# Designing a nanobody against a bacterial nucleotidyltransferase domain-containing protein

The target is a bacterial nucleotidyltransferase domain-containing protein, possibly one domain of it: MAADLKTISETIKNYANDVRHVMPVDKVILFGSYAKGTATEQSDIDICFFLQSFLGKRRVDILYELLELTHKYKGVYFEPTVFPTEEIERGNPFVQEILRTGIEL

The starting nanobody, numbered sequentially like the target: EVQLVESGGGLVQAGESLRLSCAASGSVGSIKNAGWYRQPPGKQREGVAAIQEDGTTFYAESVKGRFAISKANAKNTVYLQMNSLRPEDTAVYYCKVTISEWTYWGQGTQVTVSS

Modelled complex:
Amino acid sequence: MAADLKTISETIKNYANDVRHVMPVDKVILFGSYAKGTATEQSDIDICFFLQSFLGKRRVDILYELLELTHKYKGVYFEPTVFPTEEIERGNPFVQEILRTGIEL
Amino acid sequence: EVQLVESGGGLVQAGESLRLSCAASGSVGSIKNAGWYRQPPGKQREGVAAIQEDGTTFYAESVKGRFAISKANAKNTVYLQMNSLRPEDTAVYYCKVTISEWTYWGQGTQVTVSS
């Protein structure tokens, strides 16, 4: 049976808020199976962060920090991704699909 | 229609302070999010400081404790207070602001810090 939806929703919100406290987040989008309502207990939680600035860090270093913040959430598997906010305006097909199909948190 | 006017740059000695301003003018909207970026000579542009809609601030590690970003919503102006300046802070400084769903960049202002 899938994990309790209320507990999963709270976990997702808490992770997003953890990130908001350590980097300049403009927008957070839940996407993939959790946004579509097709997730199972085996599904990763796909979550996209748009940052106002990377503050001089490389994207891979930001991804590492995002992954480090997932470790306290046992029993769930976050799959974070990140883009600078300007990417929204550049027509990146992956970003446009995330924005079209996702749920803003 | 939206215009950004940057000011406050110049030549200073190490250890001194400067305050940069970035004023947005136009017919609609106030600044939601803003940031300051810099491009040192011969290097890529890098983020320096950011301020979110709710006033939360973030800083690059190299400037934390020395620089302070703020905004005055009534004036649609973003500031960067730069204290204890070092020669490695020498760069062209750019403001970036978000108004509604649009992002705007300033033209840049030179900051030169001599030893």
């Amino acid at each position: 049976m899938a994990a309790d939806l209320k507990t999963i929703s709270e976990t997702i919100k808490n992770y997003a808020n953890d990130v908001r406290h350590v980097m300049p987040v403009d927008k957070v989008i839940l996407f993939g199976s959790y946004a579509k309502g097709t997730a199972t207990e085996q599904s990763d939680i796909d979550i996209c962060f748009f940052l106002q600035s990377f503050l001089g860090k490389r994207r891979v270093d930001i991804l590492y920090e995002l992954l480090e913040l997932t470790h306290k959430y046992k029993g769930v598997y976050f799959e974070p991704t990140v883009f600078p906010t300007e990417e929204i305006e550049r027509g990146n097909p992956f970003v446009q699909e995330i924005l079209r199909t996702g749920i803003e948190l | 229609e939206v215009q950004l006017v940057e000011s406050g740059g110049g030549l200073v000695q190490a250890g001194e302070s400067l305050r940069l301003s970035c004023a947005a003018s136009g017919s609609v909207g106030s600044i939601k999010n803003a940031g300051w970026y810099r491009q040192p000579p011969g290097k890529q542009r890098e983020g320096v400081a950011a301020i979110q809609e709710d006033g939360t601030t973030f800083y690059a590690e190299s400037v934390k404790g020395r620089f302070a970003i703020s905004k005055a919503n009534a004036k649609n102006t973003v500031y960067l207070q730069m204290n204890s300046l070092r020669p490695e802070d020498t760069a062209v400084y750019y403001c970036k602001v978000t108004i509604s769903e649009w992002t705007y960049w300033g033209q840049g202002t030179q900051v030169t810090v001599s030893s």

All structures here are predicted, and every change in binding is a model's assessment of them rather than a measurement.

Round 1. The swaps N33S and F58M give a far lower predicted affinity. In the starting design, the binder's N33 in CDR1 hydrogen-bonds to target D26 and rests against target Q52, while its F58 in CDR2 covers target H21, V22, M23 and P24. The variant has no reliable pose. Serine may fall short of D26, and flexible methionine may replace a flat ring poorly. The starting design remains the incumbent.

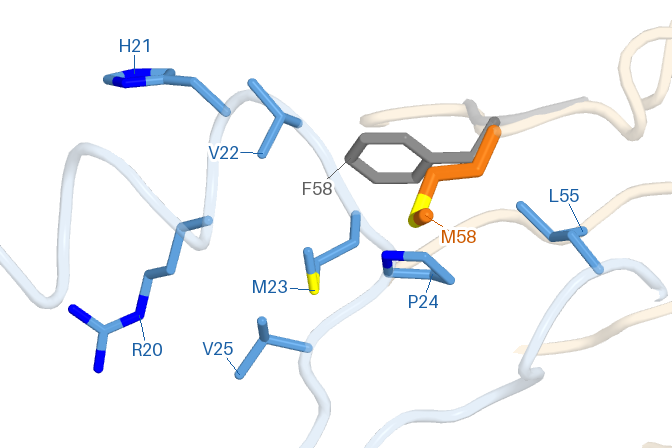
F58M overlaid on the earlier pose near target H21 to P24, with the old side chain gray, the new one orange and target residues blue. Only one of the repeated predictions is pictured each time, with dashes for its possible hydrogen bonds; the text goes by what most predictions agree on, which may be fewer bonds.

Round 2. A34G with T56N is strongly favored by the calculation. Binder position 34 hydrogen-bonds to target Q52 through its backbone, which glycine does just as alanine did. Position 56, in CDR2, has no lasting contact before or after. The contacts leave the gain unexplained, and both swaps enter the new incumbent.

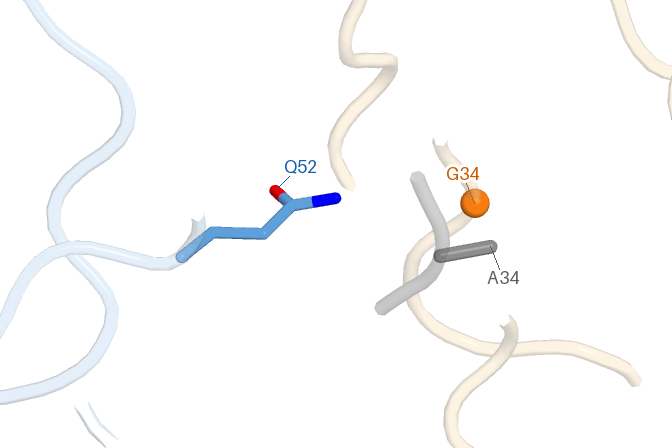
A34G beside target Q52.

Round 3. With N33H and I51L, predicted affinity is much lower, and the model cannot place the binder with confidence. Histidine's ring may not reproduce the bond from the binder's N33 to target D26. I51, in CDR2, only grazes target Q52, though leucine's different branching could disturb its neighbors.

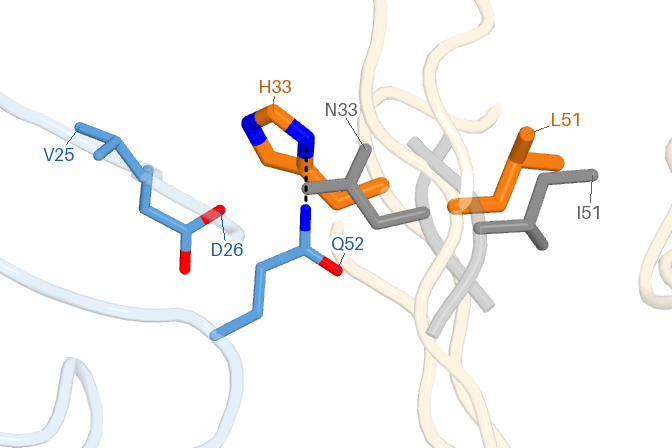
N33H and I51L near target V25, D26 and Q52.

Round 4. G34A and F58Y are heavily disfavored by the calculation, leaving no dependable pose. Alanine at 34 was compatible with the starting pose, so suspicion falls on tyrosine. The incumbent's F58 lies on target V22, M23 and P24, a nonpolar patch that may have no room or partner for a hydroxyl.

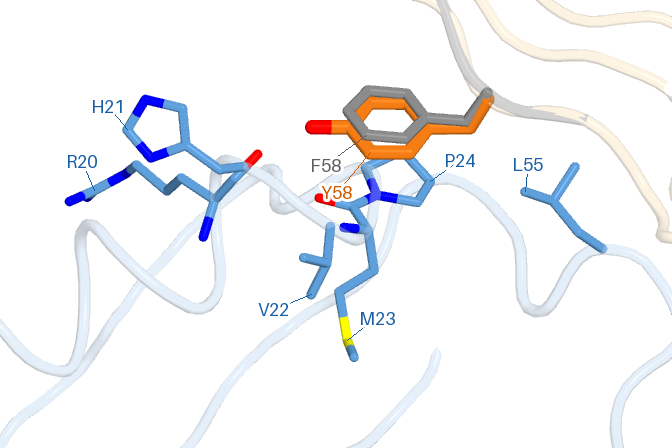
F58Y overlaid on the earlier pose near target V22, M23 and P24.

Round 5. Pairing G34A with Y59H lowers predicted affinity. The binder's backbone bond from 34 to target Q52 survives, histidine at CDR2 position 59 brushes target L55 as tyrosine did, and F58 adds contact with target H21. Nothing here accounts for the decline, and the incumbent stands.

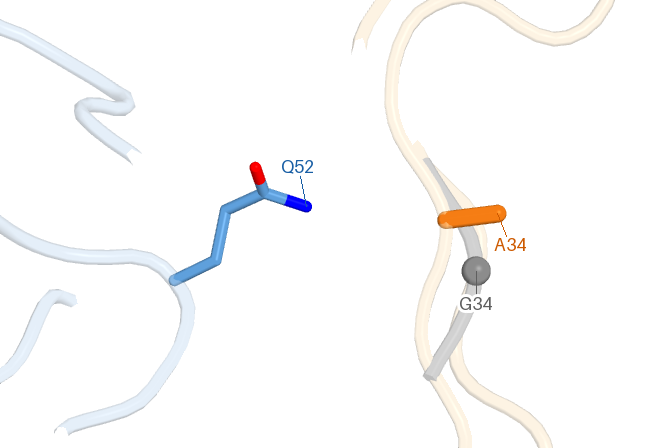
G34A next to target Q52.

Round 6. For K32R and D54L, predicted affinity is higher. Neither binder position, in CDR1 and CDR2 respectively, touches the target steadily before or after, and the binder's K96 even loses its hydrogen bond to the backbone of target Q52. Removing a negative charge might help near the acidic target D26, but that is conjecture. Both swaps carry forward.

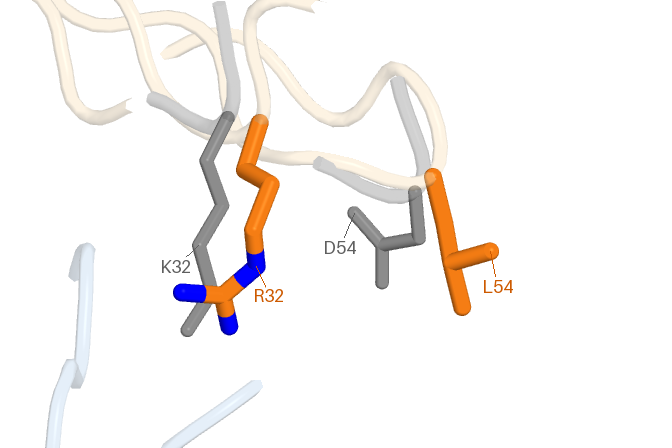
K32R and D54L, with no target residue close enough to draw.

Round 7. The calculation strongly disfavors G35K with F58I and finds no convincing pose. The binder's G35, in CDR1, only skims target Q52, and a long, charged lysine may crowd that spot. Isoleucine keeps position 58 hydrophobic but offers no flat face to target V22, M23 and P24.

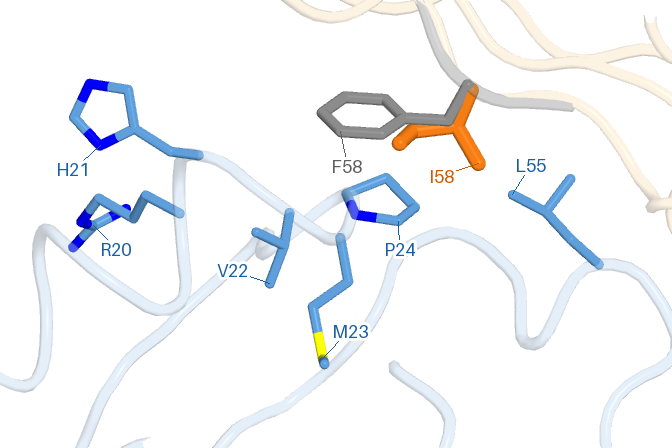
F58I overlaid on the earlier pose beside target V22, M23 and P24.

Round 8. G35D and F58L send predicted affinity far lower, with the binder's placement uncertain. Aspartate puts the opposite charge at binder position 35, and leucine puts another aliphatic shape at 58. Added bulk at the first and a missing ring at the second could each explain both this round and round 7.

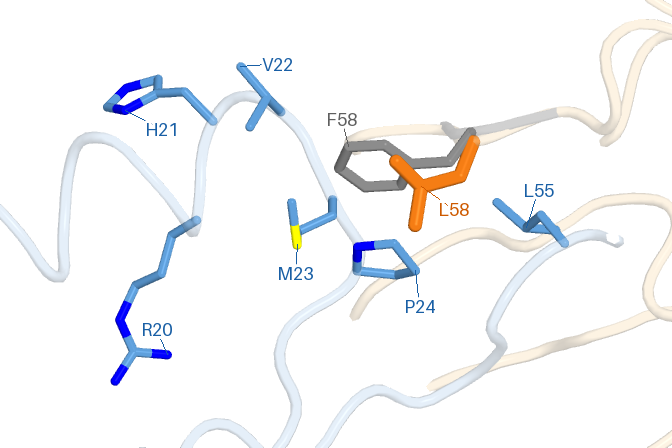
F58L overlaid on the earlier pose near target V22, M23 and P24.

Round 9. G34A combined with F58L is sharply disfavored, and no trustworthy pose emerges. Since the binder keeps its pose with alanine at 34 in round 5, leucine is the likelier cause. Hydrophobicity alone seems insufficient for the target patch around P24.

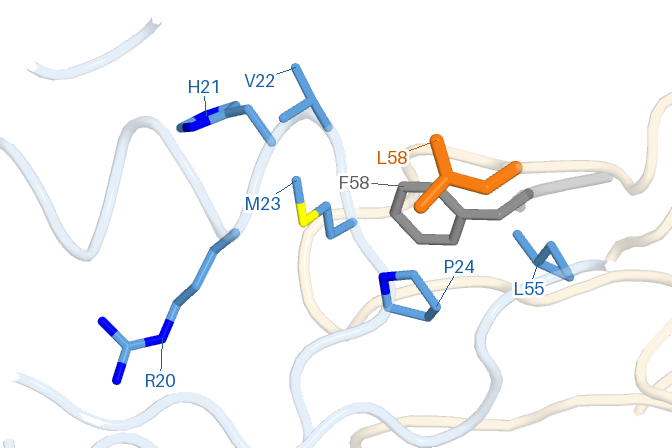
F58L with target V22, M23 and P24.

Round 10. Predicted affinity is much lower with I51L and F58V. The model settles on no clear arrangement. Valine is probably too small to span target V22 to P24 as the binder's F58 does, although I51L also appeared in round 3 and may contribute.

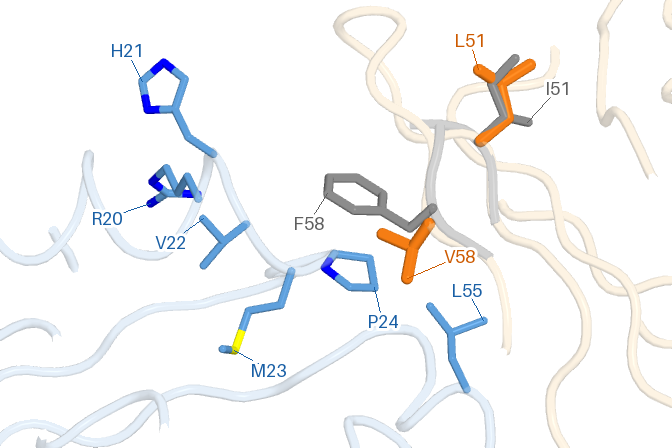
F58V and I51L overlaid on the earlier pose near target V22, M23, P24 and L55.

Round 11. Y59F with K96R is strongly disfavored by the calculation. The binder's K96, in CDR3, forms a salt bridge with target E86. Arginine keeps it, adds one to target D26, and both touches target Q52 and hydrogen-bonds to its backbone. Position 59 still grazes target L55, but the binder's framework residue A60 loses its contact there. The larger side chain may shift the binder, and its extra bonds do not ensure a better prediction.

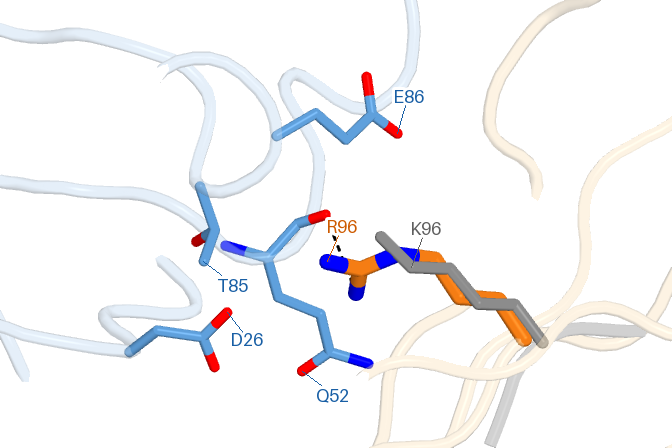
K96R among target D26, Q52, T85 and E86.

Round 12. Q52L and F58L bring a far lower predicted affinity and an unresolved pose. The binder's own Q52, in CDR2, lies against target P24 and hydrogen-bonds to target Q52 and the backbone of target V25. Leucine's side chain cannot make those bonds, and the ring at 58 disappears at the same time.

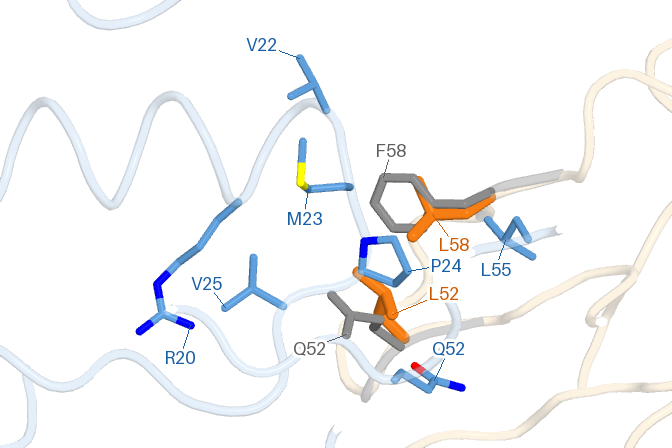
Q52L and F58L overlaid on the earlier pose near target V22 to V25 and Q52.

Round 13. The pair G34T and Q52G is heavily disfavored. Threonine preserves the backbone bond to target Q52, but glycine gives up the steady contacts of binder position 52, and A60 leaves target L55. The binder's E53 gains a salt bridge to target R20, L54 settles against that arginine, and N33 presses on target D26. These gains apparently cannot offset the lost glutamine, though threonine may carry its own cost.

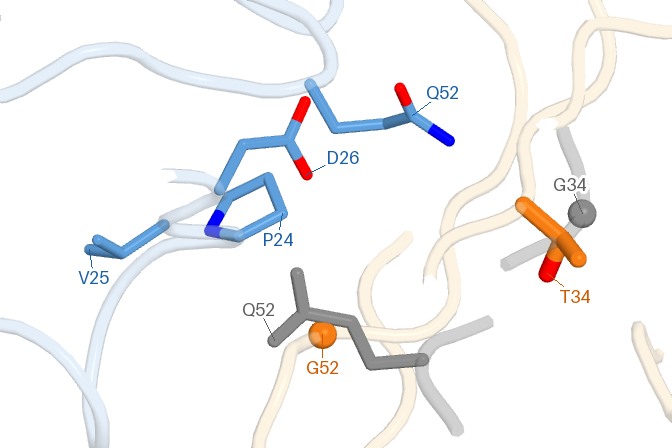
Q52G and G34T near target P24, V25, D26 and Q52.

Round 14. With N33I and K96L, predicted affinity drops steeply, and no pose is credible. Both swaps put hydrocarbon where the binder meets a target carboxylate. Isoleucine cannot hydrogen-bond to D26, and leucine cannot form a salt bridge with E86, so both acids would probably lose their partners.

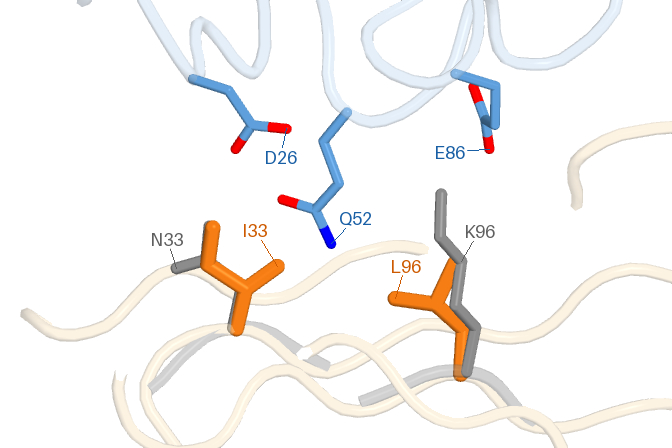
N33I and K96L overlaid on the earlier pose near target D26, Q52 and E86.

Round 15. G34A together with W102G is favored by the calculation. The binder's backbone bond from 34 to target Q52 persists, and CDR3 position 102 has no stable contact as either tryptophan or glycine, so the contacts offer no explanation. Alongside round 5, this suggests that the outcome of G34A depends on the accompanying changes. Both swaps join the incumbent.

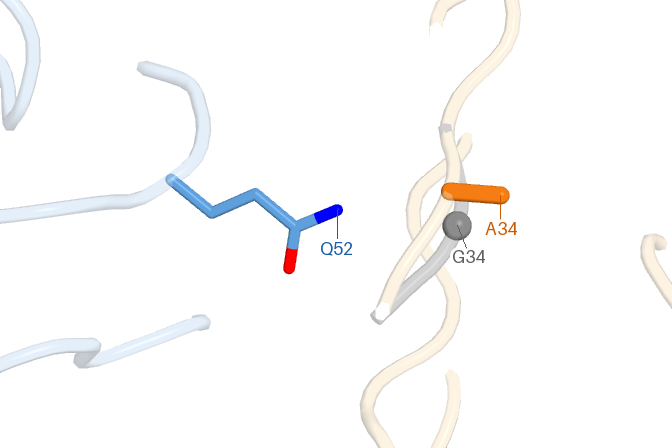
G34A alongside target Q52.

Round 16. Y59F and K96R, applied to this incumbent, give a much lower predicted affinity. Arginine now bonds to the backbone of target Q52 and lacks the salt bridge to target E86. The binder's N33 loses contact with target Q52, and the binder's Q52 loses its bond to target V25. F58 gains target H21, while position 59 still brushes target L55. As in round 11, arginine may unsettle the interface, but it is never tested apart from Y59F.

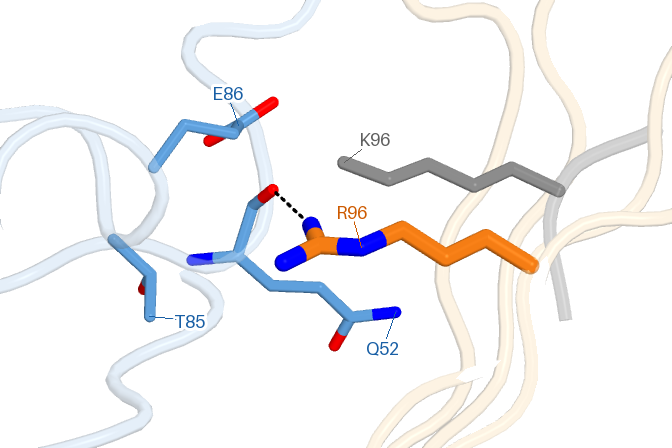
K96R near target Q52, T85 and E86.

Round 17. The calculation weighs heavily against A34Y with F58I and cannot position the binder reliably. Binder position 34 bonds to target Q52 through its backbone, so a bulky tyrosine may only get in the way. Isoleucine again takes the ring off target V22, M23 and P24.

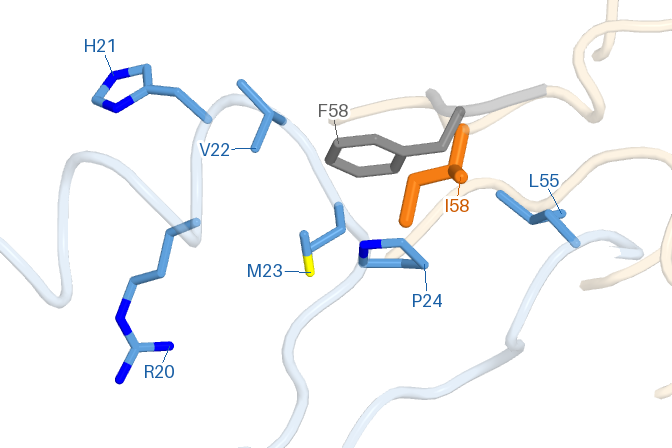
F58I overlaid on the earlier pose next to target V22, M23 and P24.

Round 18. For Q52N and F58Y, predicted affinity is far lower, with no well-defined pose. Asparagine retains the amide of the binder's Q52 but is a carbon shorter, perhaps too short to reach target V25 and Q52. Tyrosine brings the same possible mismatch as in round 4.

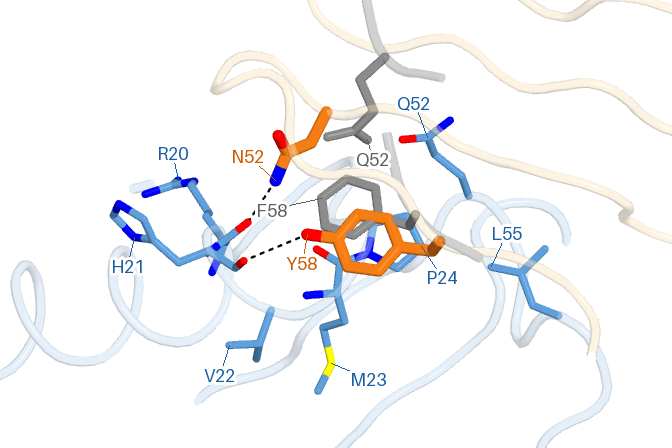
F58Y and Q52N near target V22, M23, P24 and Q52.

Round 19. G35N and F58V are strongly disfavored, and the pose is again in doubt. Even neutral asparagine adds bulk where the binder's glycine passes target Q52, while valine shrinks the surface offered to target V22 to P24. Every swap at 35 comes with one at 58, so their effects cannot be separated.

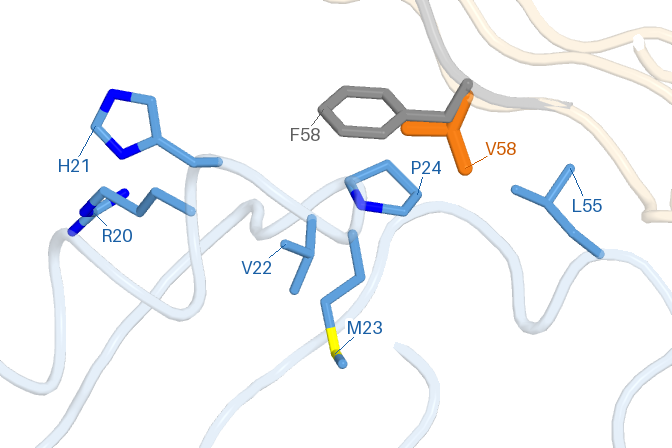
F58V overlaid on the earlier pose by target V22, M23 and P24.

The best design is the incumbent from round 15: EVQLVESGGGLVQAGESLRLSCAASGSVGSIRNAGWYRQPPGKQREGVAAIQELGNTFYAESVKGRFAISKANAKNTVYLQMNSLRPEDTAVYYCKVTISEGTYWGQGTQVTVSS

It carries K32R, D54L, T56N and W102G, with position 34 back at alanine. Its interface is confidently modelled, and its predicted affinity is far higher than at the start. None of the four changed residues contacts the target steadily, and none was tested alone, so the source of the gain remains uncertain.

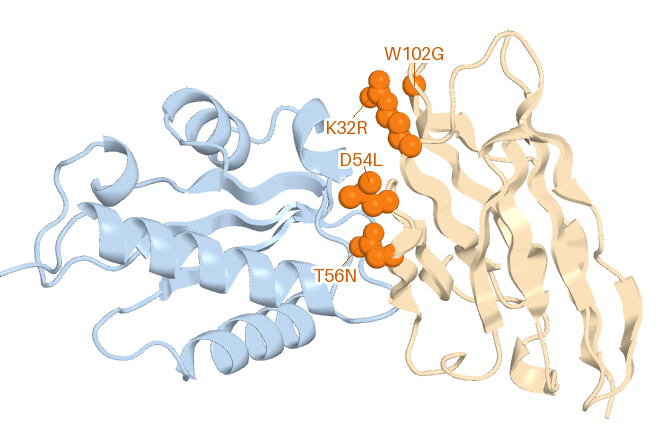
The whole final complex, with the target pale blue, the binder pale orange and side chains that differ from the start as orange spheres.

The predictions favor keeping the central contacts intact. The target's V22, M23 and P24 appear to want phenylalanine at binder position 58, with A50 also against P24 and A60 against target L55. The polar surface is best served by asparagine at 33 for target D26, glutamine at 52 for target Q52 and the V25 backbone, and lysine at 96 for target E86. Target Q52 also bonds to the backbone of binder position 34, where alanine or glycine fits, and to framework Y37, which touches target S53 and was never varied.

With the caution that all swaps came in pairs, the predictions argue against aliphatic residues or tyrosine at 58, shorter or nonpolar residues at 52, and replacing N33 or K96. They also discourage bulk at 34 or 35 and changes to I51 or Y59. The room for predicted improvement lies around the contact surface, at binder positions such as 32, 54, 56 and 102.